The target was a STAS/SEC14 domain-containing protein from Clostridium.

Target sequence: MKIQKKNNMSNYSMEVIGNKAILSSKGMFSKEDAENYIKDFVTFTRSNNTSSLILVIENAELKTSFPDVKPFYEKMSELYINSNFKKKYMLMPESAIAGMQIKKLDEKFFKEIKMISNINEAI

Starting minibinder sequence: MELTPEQKRFIELSEKIIRFGRNPEMKQEFKDLIREITGSDVPDEEIEKVVADAEENIKKIRSQ

Folding the sequences together gives this model.
Amino acid sequence: MKIQKKNNMSNYSMEVIGNKAILSSKGMFSKEDAENYIKDFVTFTRSNNTSSLILVIENAELKTSFPDVKPFYEKMSELYINSNFKKKYMLMPESAIAGMQIKKLDEKFFKEIKMISNINEAI
Amino acid sequence: MELTPEQKRFIELSEKIIRFGRNPEMKQEFKDLIREITGSDVPDEEIEKVVADAEENIKKIRSQ
């Protein structure tokens, strides 16, 4: 199963590849994009046996988001933390602005999701 | 070449980031702007990188 949504500003996808759930996010999310991402994540997790999958949140090409999407970052953090994936990894964005937005997530997020620099580290 | 309202708003914000970040007299306004966007206080040593990110974002939007 693959979910993909793309517009002029953003491109995200959710796909099972092998034993991994690869969630890729690129570009600049609007409020609508963030709302769609949340709905698609819920659909994706309901459609797969997540306890057998390793979650990989691939954010390397994620750019800054406008201030009106901040609550959605917090909501996604909660959803990732509470999901039943076997293990959870995230690639930090190369963008300084996006990185600072993610670094403001609370300590619980960083205890539950391990930051990696290369997808090969998601074992 | 027609920009959407969200693309125009993003370019406008990015131009503001660049303008404030390149002007030493507007450092506090720059930090206030970045705090509004990120919730974080930008360290002085990261200012140039933040400006560079904004420049790259504008370039990508305008090249579509």

All structures and binding effects described here were predicted by computation, and none was measured.

## Design 1: E45D

E45D shortened a glutamate in the binder's third helix that had no persistent contact with the target. Predicted binding was essentially unchanged, and the starting design remained the current lead. Aspartate also made no lasting contact, so the position probably contributed little to the interface.

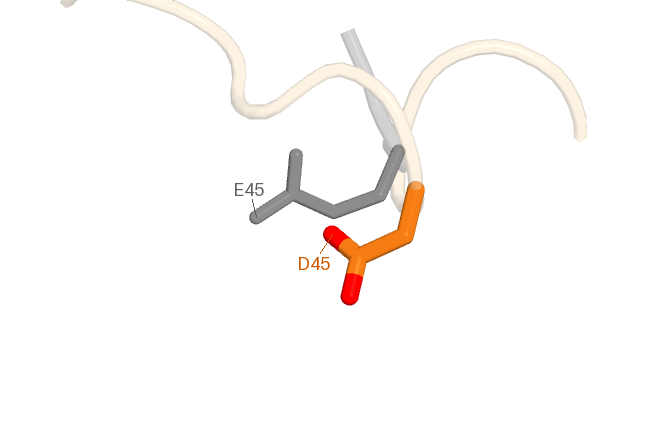
Close-up of E45D, with the old side chain in gray and the new one in orange; target residues, blue in these close-ups, are too distant to appear. These views use one predicted model apiece and draw its polar contacts as dashes; only those that persist from model to model count as bonds in the text.

## Design 2: N57L

N57L replaced a helix 3 asparagine that only grazed target Lys63. The design scored level with the current lead and was not kept. Leucine rested against target Met28 and Lys63, but losses elsewhere may have offset this: binder Gln7 left target Met9, binder Arg9 left target Phe66, and the binder's Ile37 backbone lost its hydrogen bond to target Gln101.

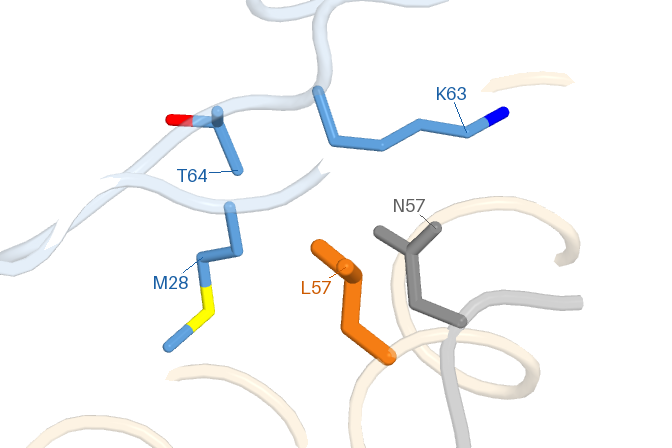
N57L with target Met28, Lys63 and Thr64.

## Design 3: G39N

G39N added a side chain to a loop glycine whose backbone hydrogen-bonded to target Lys104. The replacement was computed to be neutral and was dropped. Asparagine lay against target Lys70 but lacked the backbone bond, apparently trading one contact for another.

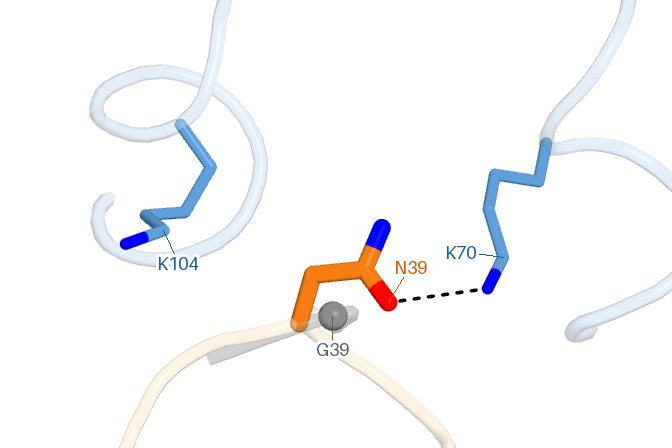
G39N with target Lys70 and Lys104.

## Design 4: I61V

I61V trimmed a helix 3 isoleucine that leaned on target Met9. It was expected neither to help nor to hurt, and the current lead stood. Valine still reached Met9, suggesting that the extra methyl group was dispensable.

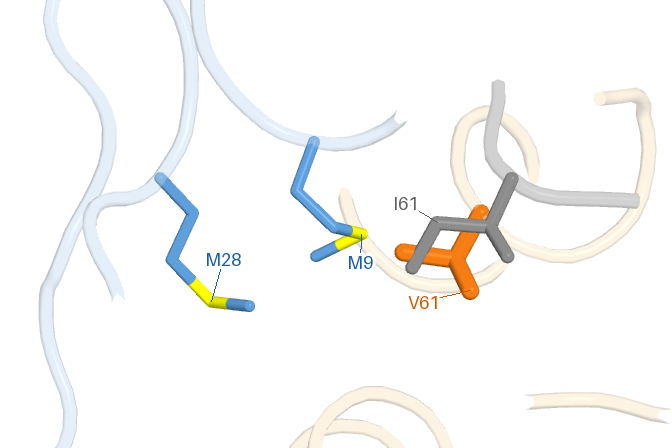
I61V with target Met9 and Met28.

## Design 5: E36H

E36H exchanged a helix 2 glutamate that lay against target Pro67. By the model, the design was about as likely to bind as the current lead, which was retained. Histidine only brushed the proline, so its ring seemed to offer little new packing.

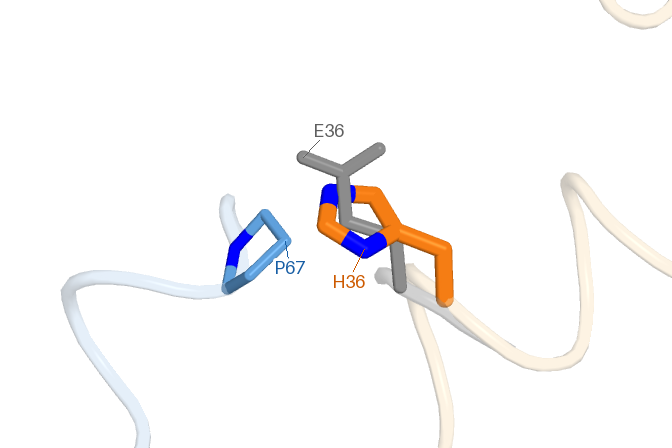
E36H with target Pro67.

## Design 6: G39E

G39E placed an acid at the loop glycine whose backbone bonded to target Lys104. Predicted binding hardly moved, and glycine was kept. Glutamate preserved that bond and formed a salt bridge with target Lys70, while binder Ser40 lost its hydrogen bond to the backbone of target Met100. Exposed salt bridges compete with water, which may explain the lack of benefit.

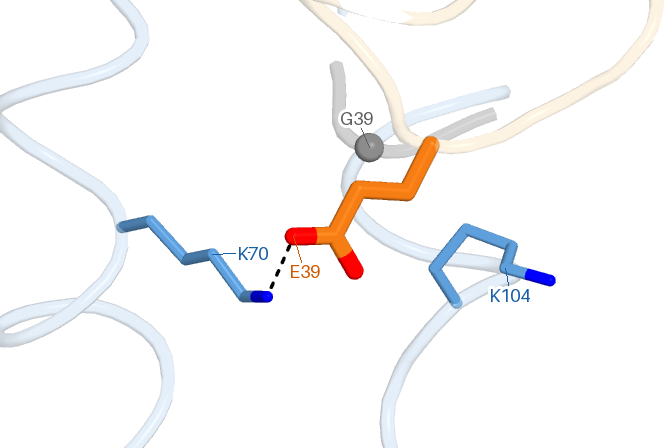
G39E with target Lys70 and Lys104.

## Design 7: S40P/E46Q

S40P/E46Q altered two binder residues. Ser40, in the loop, hydrogen-bonded to the backbone of target Met100 and touched target Lys104, whereas Glu46, in helix 3, had no stable contact. The pair was predicted to weaken binding greatly and was rejected. No reliable complex emerged. Proline cannot donate a hydrogen bond and constrains the backbone, making it the likelier cause, although neither replacement was tested alone.

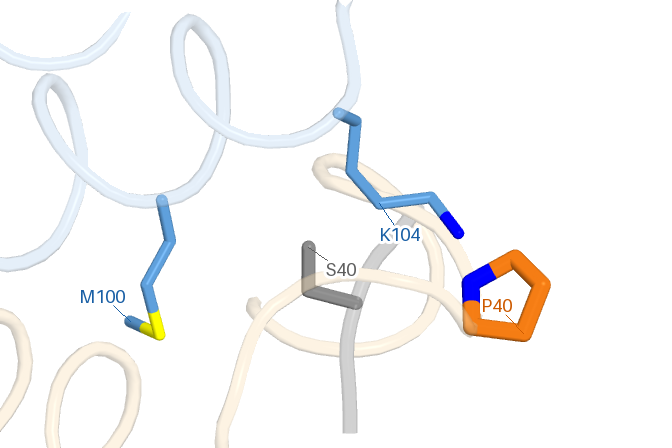
S40P laid onto the earlier design's pose, with target Met100 and Lys104.

## Design 8: I37V

I37V shortened a helix 2 isoleucine whose backbone hydrogen-bonded to target Gln101. The design scored above the current lead and replaced it. Valine itself only skimmed Gln101, but binder Val50 gained contact with target Met100 and binder Asp53 bonded to the backbone of target Ile97. Helix 1 lost several contacts, although binder Glu6 reached target Phe66. The smaller side chain may have let the binder settle differently, but the contacts did not clearly explain the gain.

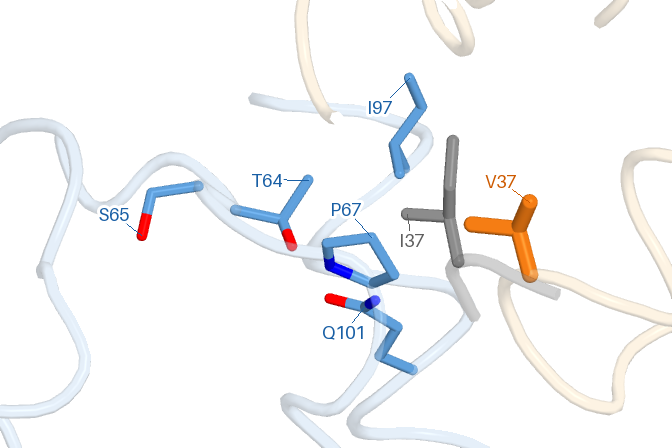
I37V with target Thr64, Ser65, Pro67, Ile97 and Gln101.

## Design 9: F10M

F10M replaced a helix 1 phenylalanine nestled against target Met28, Thr64 and Phe66. It was computed to be strongly unfavorable and was discarded. The binder could no longer be placed with any certainty, suggesting that this version of the interface depended on the rigid ring.

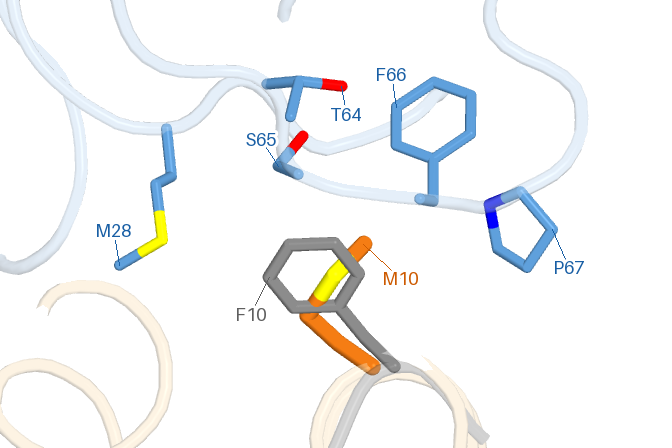
F10M laid onto the earlier design's pose, with target Met28, Thr64, Ser65, Phe66 and Pro67.

## Design 10: K49A/N57E

K49A/N57E changed two helix 3 residues, Lys49, which touched target Ala96, and Asn57, which now touched target Met28. The design was far less likely to bind, by the model, and was set aside. It gave no dependable binding geometry, and this design alone could not distinguish the effects of the two replacements.

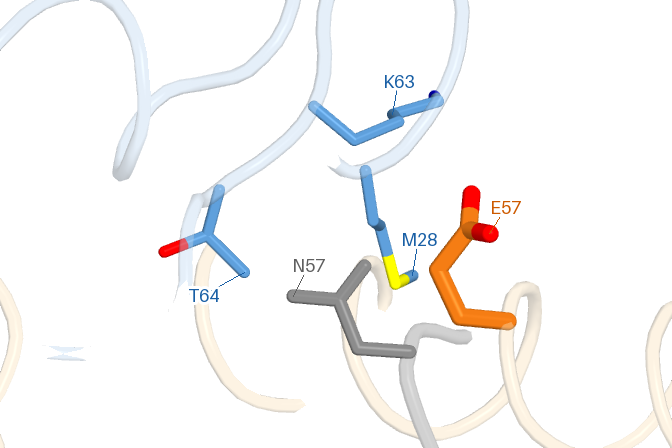
N57E with target Met28, Lys63 and Thr64.

## Design 11: N57E

N57E was next made alone, at the asparagine beside target Met28. It scored far below the current lead and was rejected. The complex was again poorly defined, so glutamate was sufficient to account for the preceding loss. Since leucine had been tolerated, the likely problem was a charge placed against a nonpolar surface.

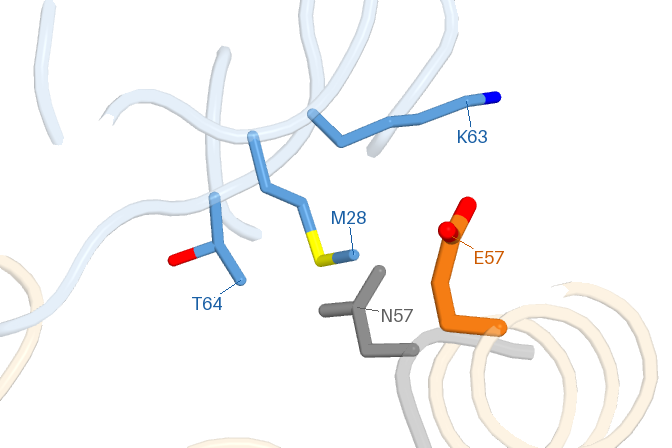
N57E with target Met28, Lys63 and Thr64.

## Design 12: V50F/E56Y

V50F/E56Y introduced two aromatic residues into helix 3. Val50 had sat against target Ile97 and Met100, and Glu56 had formed a salt bridge with target Lys63. The combination was expected to hurt considerably and was not adopted. No trustworthy arrangement was found; crowding at position 50, loss of the charge pair, or both could have been responsible.

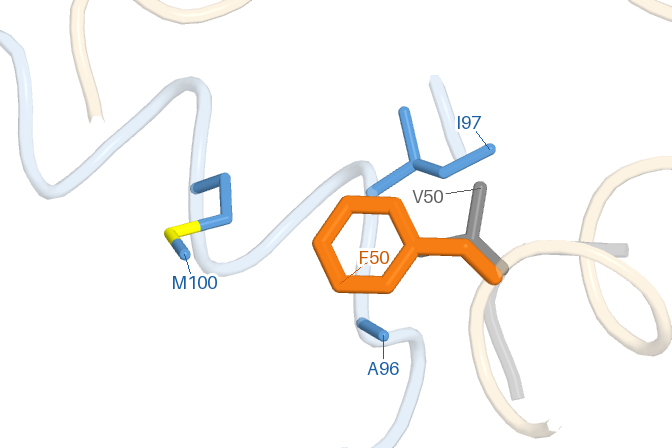
V50F with target Ala96, Ile97 and Met100.

## Design 13: V42Y

V42Y enlarged a loop valine that contacted target Met100. The replacement was predicted to weaken binding, and valine was retained. The binder's placement became uncertain, perhaps because tyrosine was too bulky for the space beside the methionine.

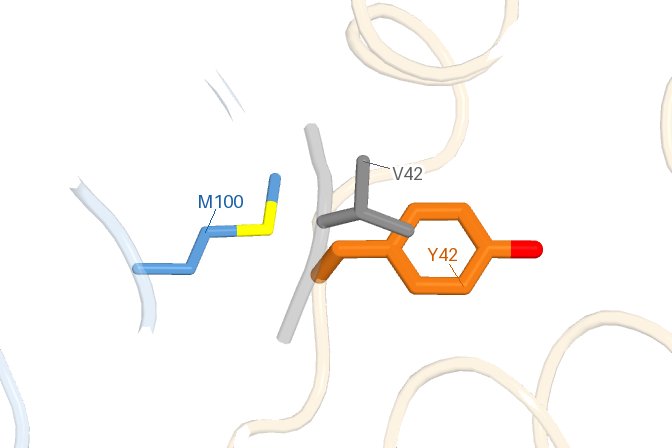
V42Y with target Met100.

## Design 14: K60W

K60W replaced a helix 3 lysine that lay against target Met28. It was predicted to strengthen binding greatly, and the design became the current lead. Tryptophan spread across target Met9, Gly27, Met28 and Lys63, while binder Gln7 and Phe10 regained contact with Met9. The broad indole ring probably covered this largely nonpolar patch better than lysine had, outweighing losses that included the salt bridge from binder Glu56 to Lys63.

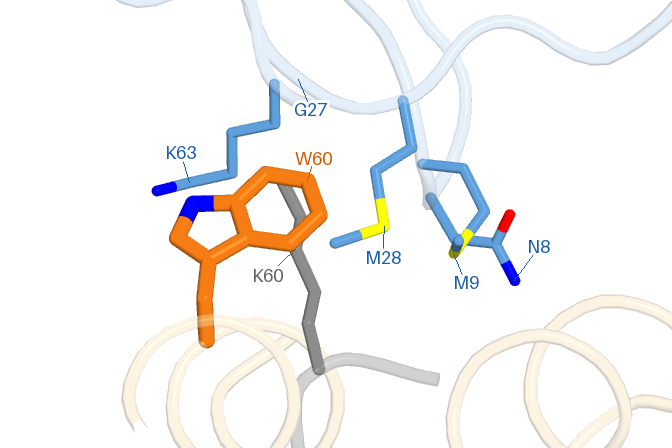
K60W with target Asn8, Met9, Gly27, Met28 and Lys63.

## Design 15: N57E

N57E was made with Trp60 present, again replacing the asparagine that touched target Met28. The result was computed to be highly unfavorable, and the current lead was unchanged. This time a complex was resolved, with glutamate touching target Met28 and Lys63 and hydrogen-bonding to target Thr64. However, binder Asp53 lost its bonds to target Ser95 and the Ile97 backbone, and binder Ser40 lost its bond to target Met100. Accommodating the charge may have disturbed these contacts.

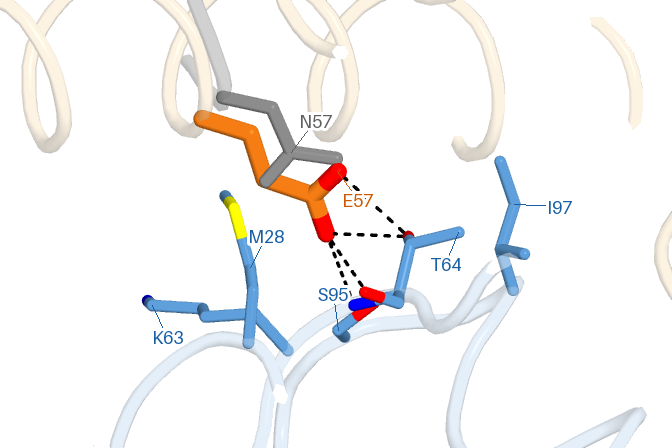
N57E with target Met28, Lys63, Thr64, Ser95 and Ile97.

## Design 16: F10M/E36F

F10M/E36F changed binder Phe10, which contacted target Met9, Met28, Ser65 and Phe66, and binder Glu36, now only marginally in reach of target Pro67. The design was more likely to bind, by the model, and both replacements were carried forward. Methionine fitted against target Met9, Met28, Thr64 and Phe66, and phenylalanine against Pro67, a pairing that often suits aromatic rings. Binder Asn57 also gained a hydrogen bond to Thr64. F10M had been very damaging in Design 9, so Trp60 or Phe36 may have compensated for it, but neither new replacement could be credited individually.

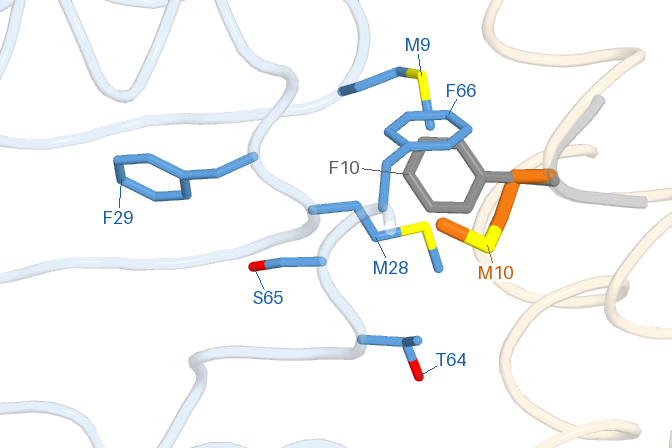
F10M with target Met9, Met28, Phe29, Thr64, Ser65 and Phe66.

## Design 17: V37N

V37N made binder position 37 polar, replacing a valine whose backbone by now hydrogen-bonded to target Gln101. The design scored well below the current lead, a large loss, and was dropped. The backbone bond survived, but binder Phe36 left target Pro67, binder Met10 left target Met9, and binder Asp53 lost its bond to the target's Ala96 backbone. A nonpolar side chain here probably helped hold helix 2 in place.

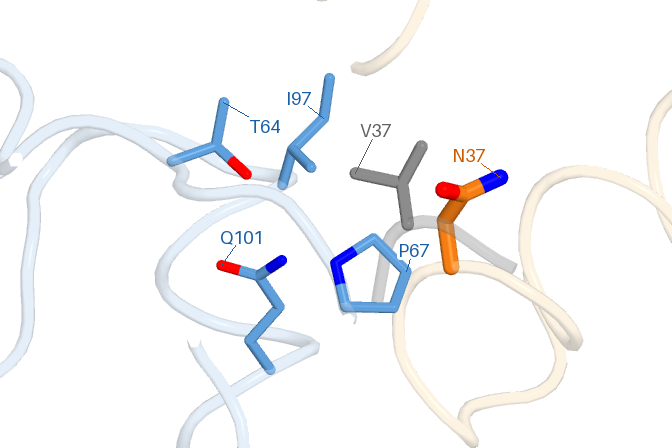
V37N with target Thr64, Pro67, Ile97 and Gln101.

## Design 18: E6L

E6L replaced a helix 1 glutamate in only glancing contact with target Met9, Ser30 and Phe66. It was expected to help and became part of the current lead. Leucine settled against Phe66 with no other contacts changing, consistent with a local gain from pairing a hydrocarbon side chain with the aromatic ring.

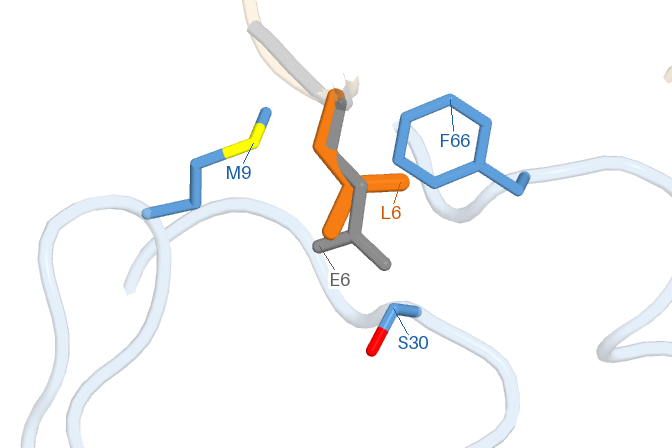
E6L with target Met9, Ser30 and Phe66.

## Design 19: N57E

N57E replaced an asparagine that now both touched target Met28 and hydrogen-bonded to target Thr64. Binding was predicted to weaken sharply, and asparagine was kept. Glutamate maintained those contacts and added a bond to the Thr64 backbone, but binder Asp53 again lost its bonds to target Ser95 and Ile97. The recurrence suggested that a second acid, one helical turn from Asp53, unsettled that network.

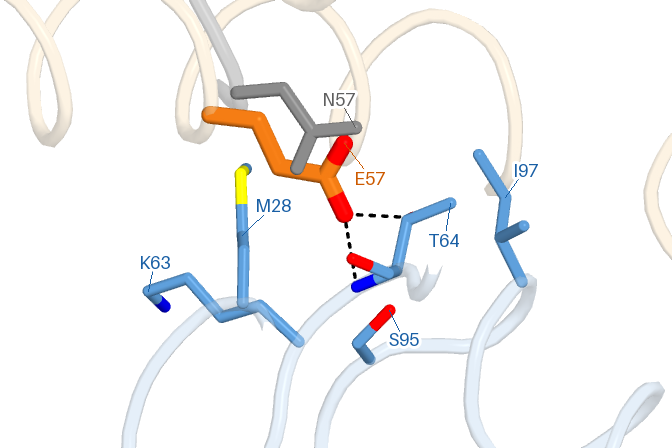
N57E with target Met28, Lys63, Thr64, Ser95 and Ile97.

## Final design and target preferences

The best design was Design 18, which carried E6L/F10M/E36F/I37V/K60W. It scored far above the starting design, and its interface was predicted with confidence.

Final sequence: MELTPLQKRMIELSEKIIRFGRNPEMKQEFKDLIRFVTGSDVPDEEIEKVVADAEENIKWIRSQ

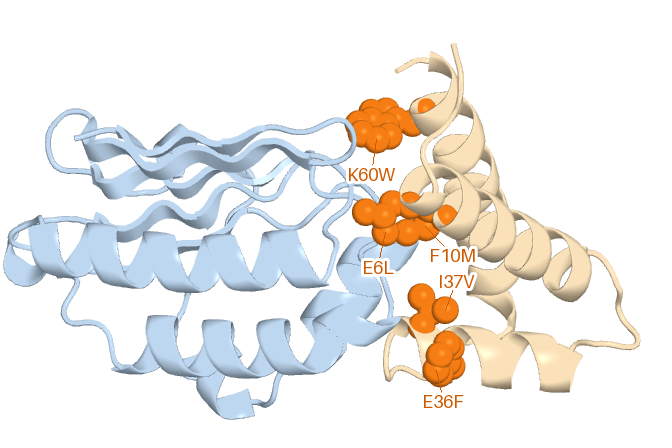
The whole final complex, with the target in pale blue, the binder in pale orange and side chains that differ from the start as orange spheres.

The predictions favored nonpolar coverage of target Met9, Met28, Phe66 and Pro67. Tryptophan at binder position 60 gave the largest single predicted gain, and leucine at position 6 added packing on Phe66. Position 10 carried a large hydrophobic residue, with methionine favored only alongside Trp60 and Phe36, the latter covering Pro67. At position 37, valine was preferred to isoleucine, and asparagine was strongly disfavored.

Around target Ser95 to Lys104, the favored design retained compact side chains and hydrogen bonds. Binder Val42 and Val50 met target Met100 and Ile97, binder Ser40 bonded to the Met100 backbone, and binder Asp53 bonded to Ser95 and the backbones of Ala96 and Ile97, although Asp53 was never itself varied.

The predictions argued most consistently against glutamate at binder position 57, where uncharged asparagine or leucine was tolerated. They also disfavored tyrosine at position 42 and the combinations S40P/E46Q and V50F/E56Y. The replacements tried at positions 39, 45 and 61 made little predicted difference, even when one added a salt bridge.